Researcher: The target is a type II toxin-antitoxin system RelE/ParE family toxin from Stenotrophomonas: MPRAAEPRVRAVHAHPAYERSLEAAVDALLELGAVDAAQVVLDRAAGFLPELLMRFPEAGRQFEPRNLEGARVVALAARVRELLGNTIELREYVLDDYLVLYAIHDRAVHLLALRHHRQDGFSLEP

The starting minibinder is: MDEEIEELAEEFEREFEEVLARVEDNPSEKNKPSGSKVVILRAMRKIFRYLVDEYFKNTDPDVKRELIKQLNSLLKKMYELYQRD

Structure prediction before any mutation:
Amino acid sequence: MPRAAEPRVRAVHAHPAYERSLEAAVDALLELGAVDAAQVVLDRAAGFLPELLMRFPEAGRQFEPRNLEGARVVALAARVRELLGNTIELREYVLDDYLVLYAIHDRAVHLLALRHHRQDGFSLEP
Amino acid sequence: MDEEIEELAEEFEREFEEVLARVEDNPSEKNKPSGSKVVILRAMRKIFRYLVDEYFKNTDPDVKRELIKQLNSLLKKMYELYQRD
Repeated sequence: MPRAAEPRVRAVHAHPAYERSLEAAVDALLELGAVDAAQVVLDRAAGFLPELLMRFPEAGRQFEPRNLEGARVVALAARVRELLGNTIELREYVLDDYLVLYAIHDRAVHLLALRHHRQDGFSLEP
Repeated sequence: MDEEIEELAEEFEREFEEVLARVEDNPSEKNKPSGSKVVILRAMRKIFRYLVDEYFKNTDPDVKRELIKQLNSLLKKMYELYQRD
């Protein structure tokens, strides 16, 4: 697929699970007194990444549930497909100490979850 | 310095409420990156309130001055976020 200078997708949407996981990450960092890190993760997850994915939706690497640890990842992928359809493309992007799961579907990007890289998986709970 | 913090907090909370009301009253904005703006705004408010609490916990004037600078910077970021529309 050629990469154009213009946006490749029409929109980037934040799933409620992404919003909750971002807020939880900010909460956790503030509990540690790491307010600078909280501002960085907010700027990157809510500003930089959506803008990047609007132009480069394939910037993350393919997320292959069978190649990741355990049934939780497979269940996450199945839940996302139930919500967005069976033809979705799942990807993950490394954002500093965090991993972001997102989907490409119907010319849109859906930000699904954010987790610290030392956690066992993603959560889509609202 | 305490008066300045009170003025900053009042301005931040007022602007927060105005922006949130615009997003909640316009359903089309829920389907755009503006949904991400609500998350940004809520996270900004948590950080702002944390810094205000740190201000009143501290007794060192130099730390208090730095906190005021950080609070001003955060308020400016909120204005910039919503000037792009």

Modeller: Every structure and binding effect here is a computed estimate, with no experimental test behind it.

Researcher: The binder's A43, in helix 3, rests against target L42. Does A43I cost us anything in predicted binding?

Modeller: No, it gains a great deal of predicted binding, and this mutant becomes the parent sequence. Isoleucine reaches target L22, E23 and V26 as well as L42, probably filling a largely nonpolar space that alanine leaves open. Binder K46 also gains a salt bridge to target E23, while binder V39 loses touch with target L22.

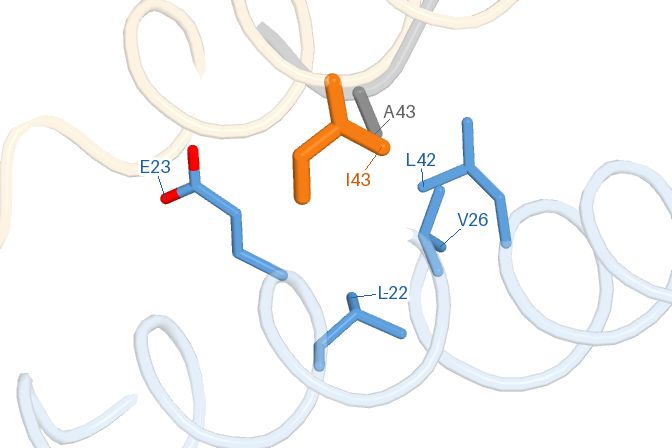
A43I beside target L22, E23, V26 and L42, with the old side chain gray, the new one orange and target residues blue. Dashes in these pictures mark polar contacts in a single prediction; only those that persist from model to model count as bonds in the text.

Researcher: Binder V39 touches target E19, while D62 and L74 in helix 4 have no steady partner. Should I expect V39A, D62K and L74V together to leave binding intact, or change it?

Modeller: Expect it to stay about intact, so the parent sequence stands. Alanine still meets target E19, and the new valine grazes target Q39. None of the replaced side chains seems essential.

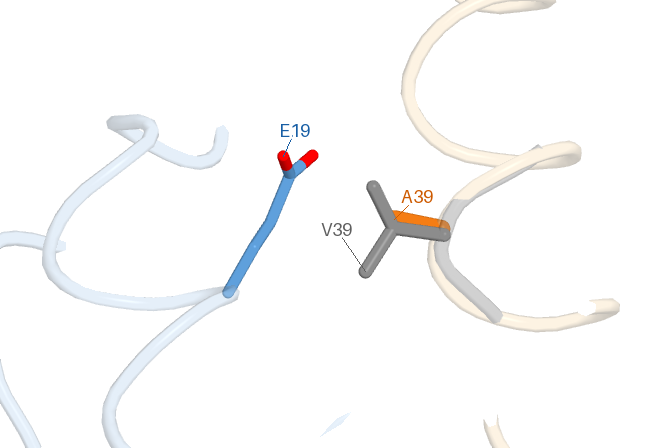
V39A beside target E19.

Researcher: Binder K46 forms salt bridges with target E23 and D27. Does the K46D mutant retain less predicted affinity than the parent sequence?

Modeller: Yes, it is predicted to retain less, and lysine stays. Aspartate puts a negative charge near those same two acidic residues, likely turning attraction into repulsion.

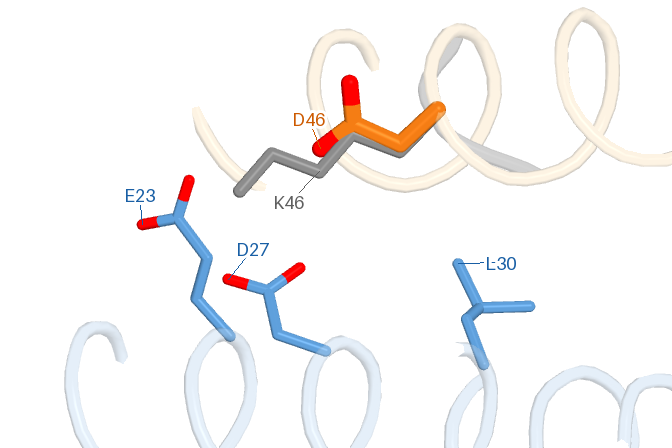
K46D with target E23, D27 and L30.

Researcher: Binder I47, in helix 3, sits against target V26, A38 and Q39. Does I47M enhance modelled binding?

Modeller: No, it sharply reduces modelled binding, so we keep isoleucine. Methionine holds those contacts and adds target L30, but binder Q70 loses its hydrogen bond to target Q39. A longer, more flexible chain may fit this spot poorly despite touching more of it.

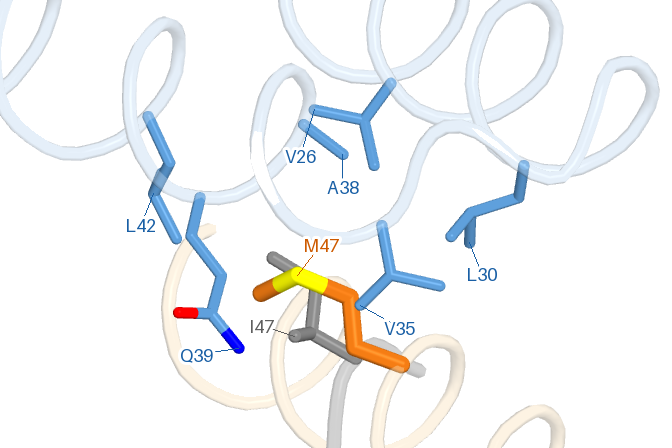
I47M among target V26, L30, V35, A38, Q39 and L42.

Researcher: Binder K46 pairs with target E23 and D27, binder L51 touches target V35, and binder Q70 bonds to target Q39. Do K46P, L51F and Q70M together cost us predicted binding?

Modeller: Yes, much of the predicted binding is lost, and the mutant is dropped. It has no reliable placement on the target, so its contacts are unknown. Proline could disrupt helix 3 as well as removing the charge, but any of the mutations may contribute.

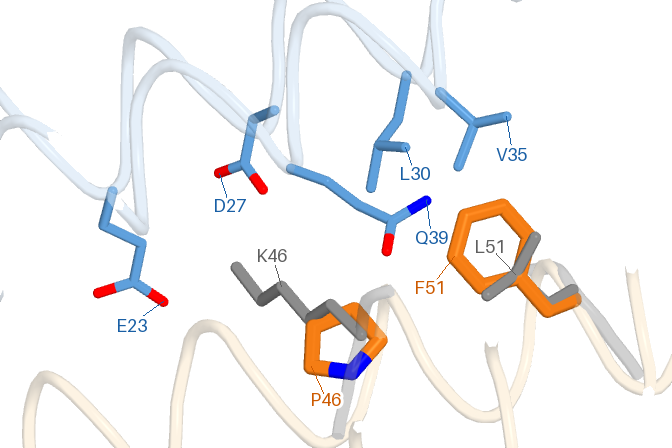
K46P and L51F, laid onto the earlier design's pose, near target E23, D27, L30, V35 and Q39.

Researcher: Binder L20, in helix 1, makes no lasting target contact. Should I expect L20G to leave binding intact, or change it?

Modeller: Expect a change for the worse, so leucine stays. Glycine makes no steady contact either, yet the binder shifts and its I40 meets target L42. The contacts don't explain the loss. Perhaps leucine supports the binder's fold, which flexible glycine would loosen.

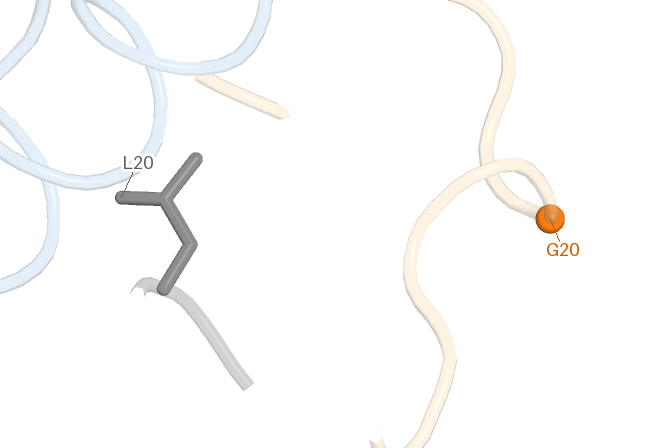
L20G, with the old binder laid onto the new pose and no target residue close enough to draw.

Researcher: Binder R42 lies in helix 3 without a steady target partner. Does R42T retain less predicted affinity than the parent sequence?

Modeller: No, predicted affinity is about the same, and the mutation isn't adopted. Threonine only brushes target E23, and there seems to be little to lose here in this pose.

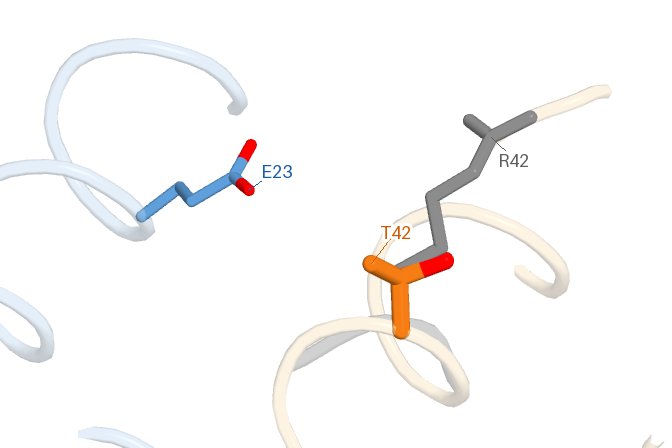
R42T beside target E23.

Researcher: Binder I43 and I47 together cover target L22, E23, V26, A38, Q39 and L42, while binder K46 pairs with target E23 and D27. Does combining I43V, K46I and I47L enhance modelled binding?

Modeller: No, it greatly reduces modelled binding, and the parent sequence stands. No trustworthy bound arrangement emerges. Reshaping both isoleucines while removing the charge plausibly spoils the fit, though the effects can't be separated.

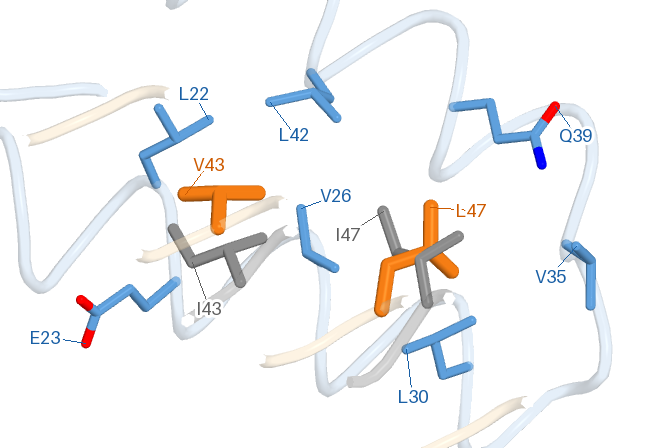
I43V and I47L with target L22, E23, V26, L30, V35, Q39 and L42.

Researcher: Binder I43 nestles among target L22, E23, V26 and L42. Does I43R cost us anything in predicted binding?

Modeller: Yes, the predicted loss is large, and isoleucine stays. The mutant can't be placed with confidence. Although target E23 is nearby, the site is mostly hydrophobic and probably can't accommodate a long, charged side chain.

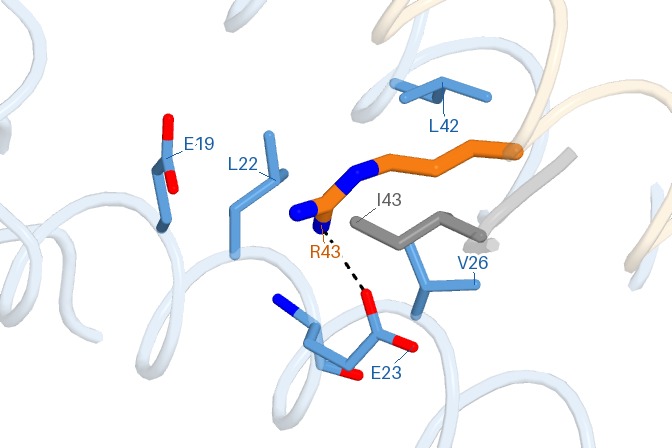
I43R with target E19, L22, E23, V26 and L42.

Researcher: Binder V39 touches target E19, binder Y50 lies on target L30 and V35, and binder K77 forms a salt bridge with target D43. Should I expect V39N, Y50V and K77Y together to leave binding intact?

Modeller: No, expect it to become far worse, so none is carried forward. How this mutant would sit is uncertain. Tyrosine can't replace lysine's salt bridge, which may matter, but no single mutation can be blamed.

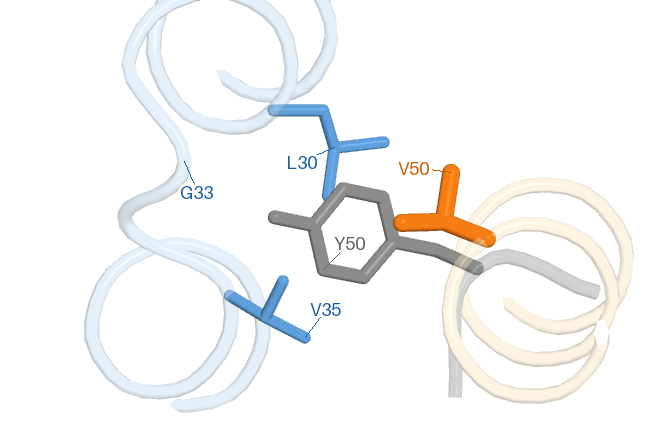
Y50V near target L30, G33 and V35.

Researcher: Binder S34 is a loop residue with no steady contact. Does S34A, with V39A beside target E19 and Y50L beside target L30 and V35, retain less predicted affinity than the parent sequence?

Modeller: Yes, it is predicted to retain far less, and we set it aside. Binder A34 skims target A14 and E19, binder A39 keeps target E19, and binder L50 holds target L30 but not V35. Binder Q70 also loses its bond to target Q39. V39A was tolerated earlier, so suspicion falls on the other mutations or the combination.

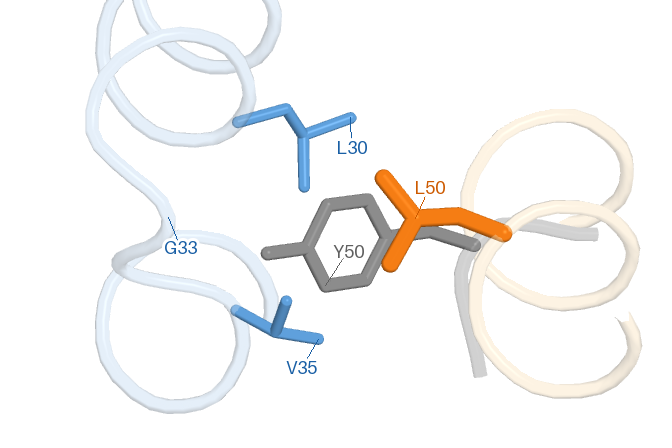
Y50L near target L30, G33 and V35.

Researcher: Binder I40, in helix 3, leans on target A46. Does I40T enhance modelled binding?

Modeller: No, modelled binding is essentially unaltered, and we keep isoleucine. Threonine still touches target A46, suggesting that a smaller, more polar branched side chain is enough for this contact.

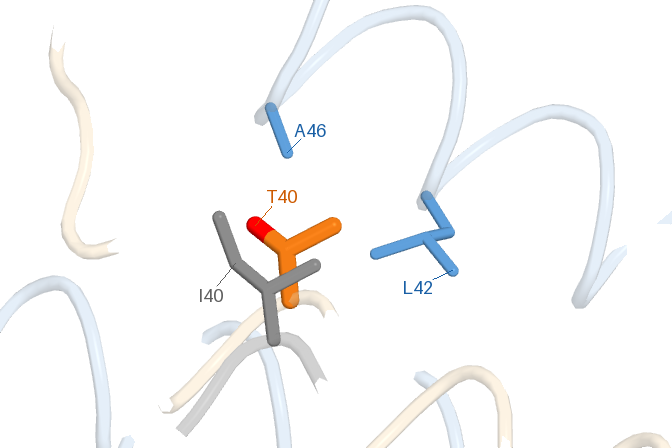
I40T beside target L42 and A46.

Researcher: Binder V39 meets target E19 from early in helix 3. Does V39P cost us any predicted binding?

Modeller: No real cost; predicted binding holds, and the parent sequence is unchanged. Proline keeps that contact, and binder I40 picks up target L42. Proline is often easier to accommodate near the start of a helix, which may apply here.

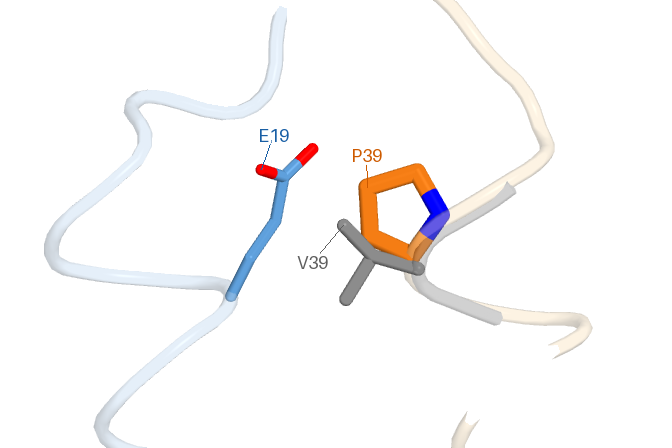
V39P beside target E19.

Researcher: Binder L51, in helix 3, rests on target V35. Should I expect L51D to leave binding intact, or change it?

Modeller: Expect a large change for the worse, so leucine stays. Aspartate hardly reaches target V35. Target Q39 trades binder I47 and Q70 for binder S73 and L74, and binder Q70 bonds to target D36 instead. A short, charged group is probably a poor partner for valine and unsettles the neighbouring contacts.

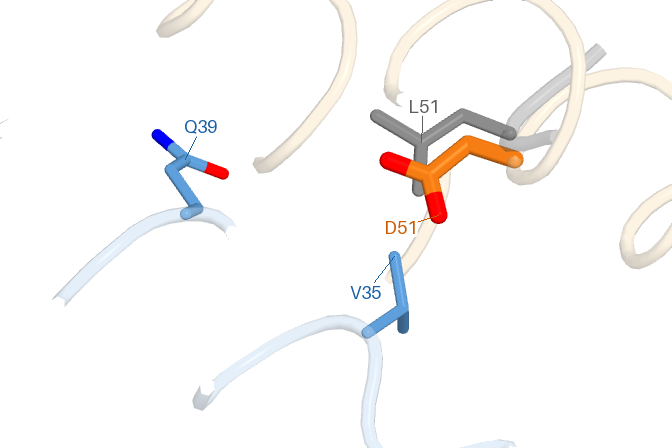
L51D with target V35 and Q39.

Researcher: Binder S34 has no steady partner, binder K46 pairs with target E23 and D27, and binder I47 meets target V26, A38 and Q39. Does the mutant with S34P, K46L and I47V retain less predicted affinity than the parent sequence?

Modeller: Yes, predicted affinity is far lower, and it is discarded. There is no dependable complex to inspect. Lost charge pairing and a shorter side chain at 47 are plausible causes, though a stiffer loop could also contribute.

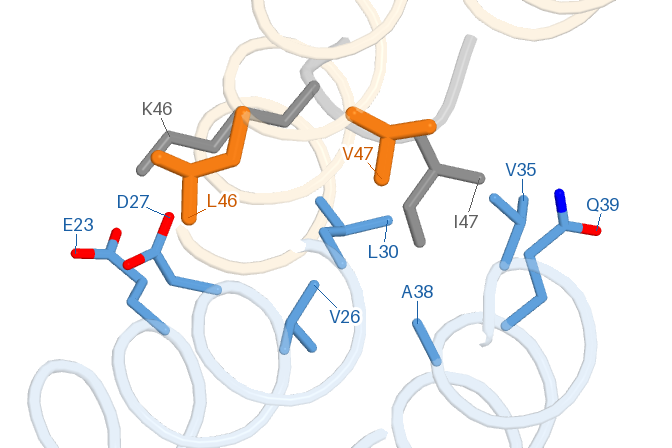
I47V and K46L with target E23, V26, D27, L30, V35, A38 and Q39.

Researcher: Binder E10, in helix 1, has no regular contact with the target. Does E10K enhance modelled binding?

Modeller: No, modelled binding is about the same, so glutamate stays. Lysine finds no partner either, and the charge reversal is probably too remote to matter.

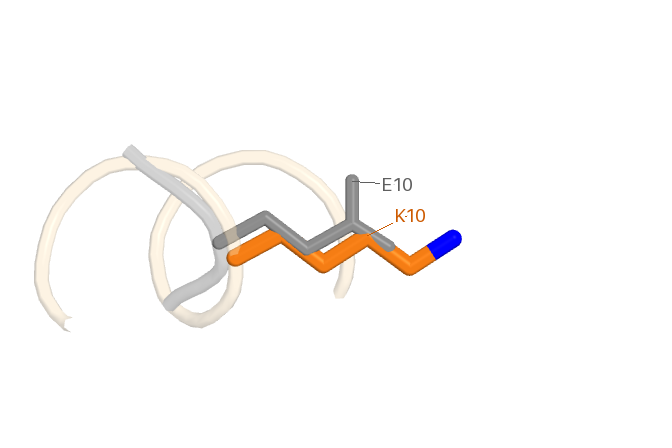
E10K, with no target residue near enough to draw.

Researcher: Returning to binder L51 on target V35, does L51M cost us anything in predicted binding?

Modeller: No, predicted binding holds about level, and the parent sequence stands. Methionine touches target V35 and Q39, and binder Q70 gains a hydrogen bond to target D36. Given the result with aspartate, hydrophobic character seems to matter more here than exact shape.

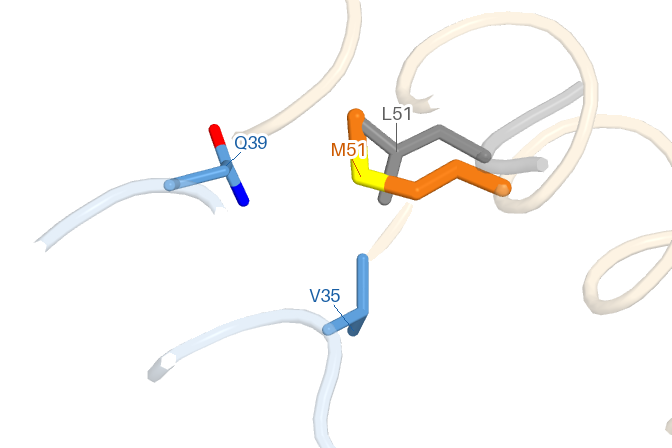
L51M with target V35 and Q39.

Researcher: Binder S34 lacks a steady contact, binder S36 at the start of helix 3 grazes target A14 and E19, and binder Y50 covers target L30 and V35. Does combining S34N, S36Y and Y50V enhance modelled binding?

Modeller: Yes, it enhances modelled binding, and this becomes the parent sequence. Binder Y36 lies against target V12, A46 and P50 and hydrogen-bonds to the backbone of that alanine. Binder N34 brushes target V12 and M54, while binder V50 keeps only target L30. Binder V39 adds target L22 and E23, binder I40 adds target A45, and binder K46 loses its bridge to target E23. Tyrosine's ring and hydroxyl plausibly suit a nonpolar patch with exposed backbone, but the gain belongs to the mutations together.

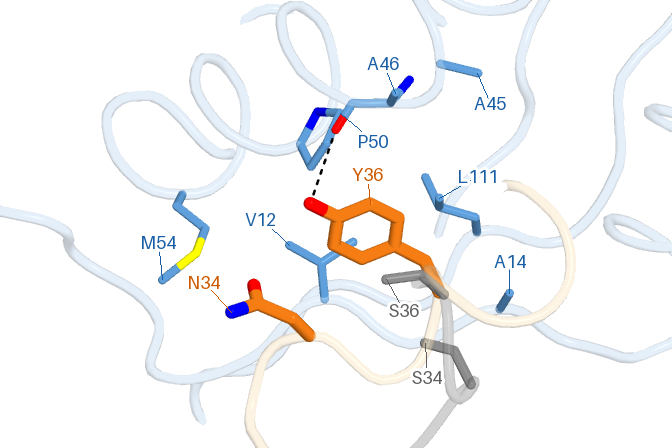
S36Y and S34N, with the old binder laid onto the new pose, near target V12, A14, A45, A46, P50, M54 and L111.

Researcher: Which design comes out best overall?

Modeller: The one carrying S34N, S36Y, A43I and Y50V, which has a confidently modelled interface and is predicted to bind far better than the start: MDEEIEELAEEFEREFEEVLARVEDNPSEKNKPNGYKVVILRIMRKIFRVLVDEYFKNTDPDVKRELIKQLNSLLKKMYELYQRD

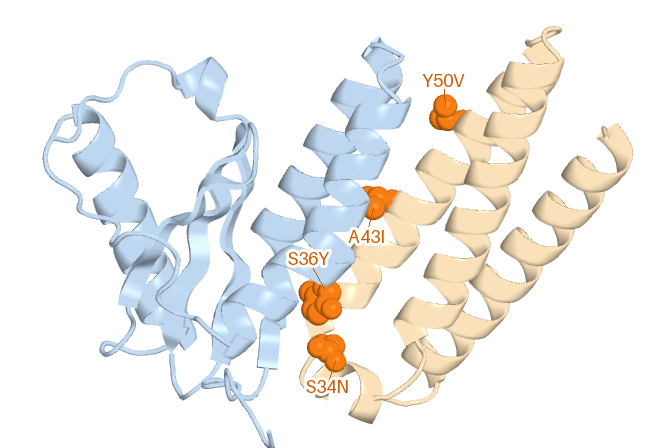
The whole final complex, with the target pale blue, the binder pale orange and side chains that differ from the start as orange spheres.

Researcher: What does this target want from a binder?

Modeller: The predictions favor a hydrophobic face on helix 3, laid along target L22, V26, L30, V35, A38 and L42. That means isoleucine at binder positions 43 and 47, and leucine or methionine at 51. They also favor tyrosine at 36 reaching toward target V12, A46 and P50, at least alongside binder N34 and V50.

Around that face, they favor positive charge opposite the target's acids, most clearly binder K46 against target D27. The final model also pairs binder R42 with target E19 and E23, binder K77 with target D43, and binder Q70 with target Q39, though none of these is shown to be necessary alone. Binder positions 39 and 40 appear more forgiving.

The predictions argue against aspartate at 46 or 51, arginine at 43, methionine at 47, and glycine at 20, where leucine may support the fold behind the interface.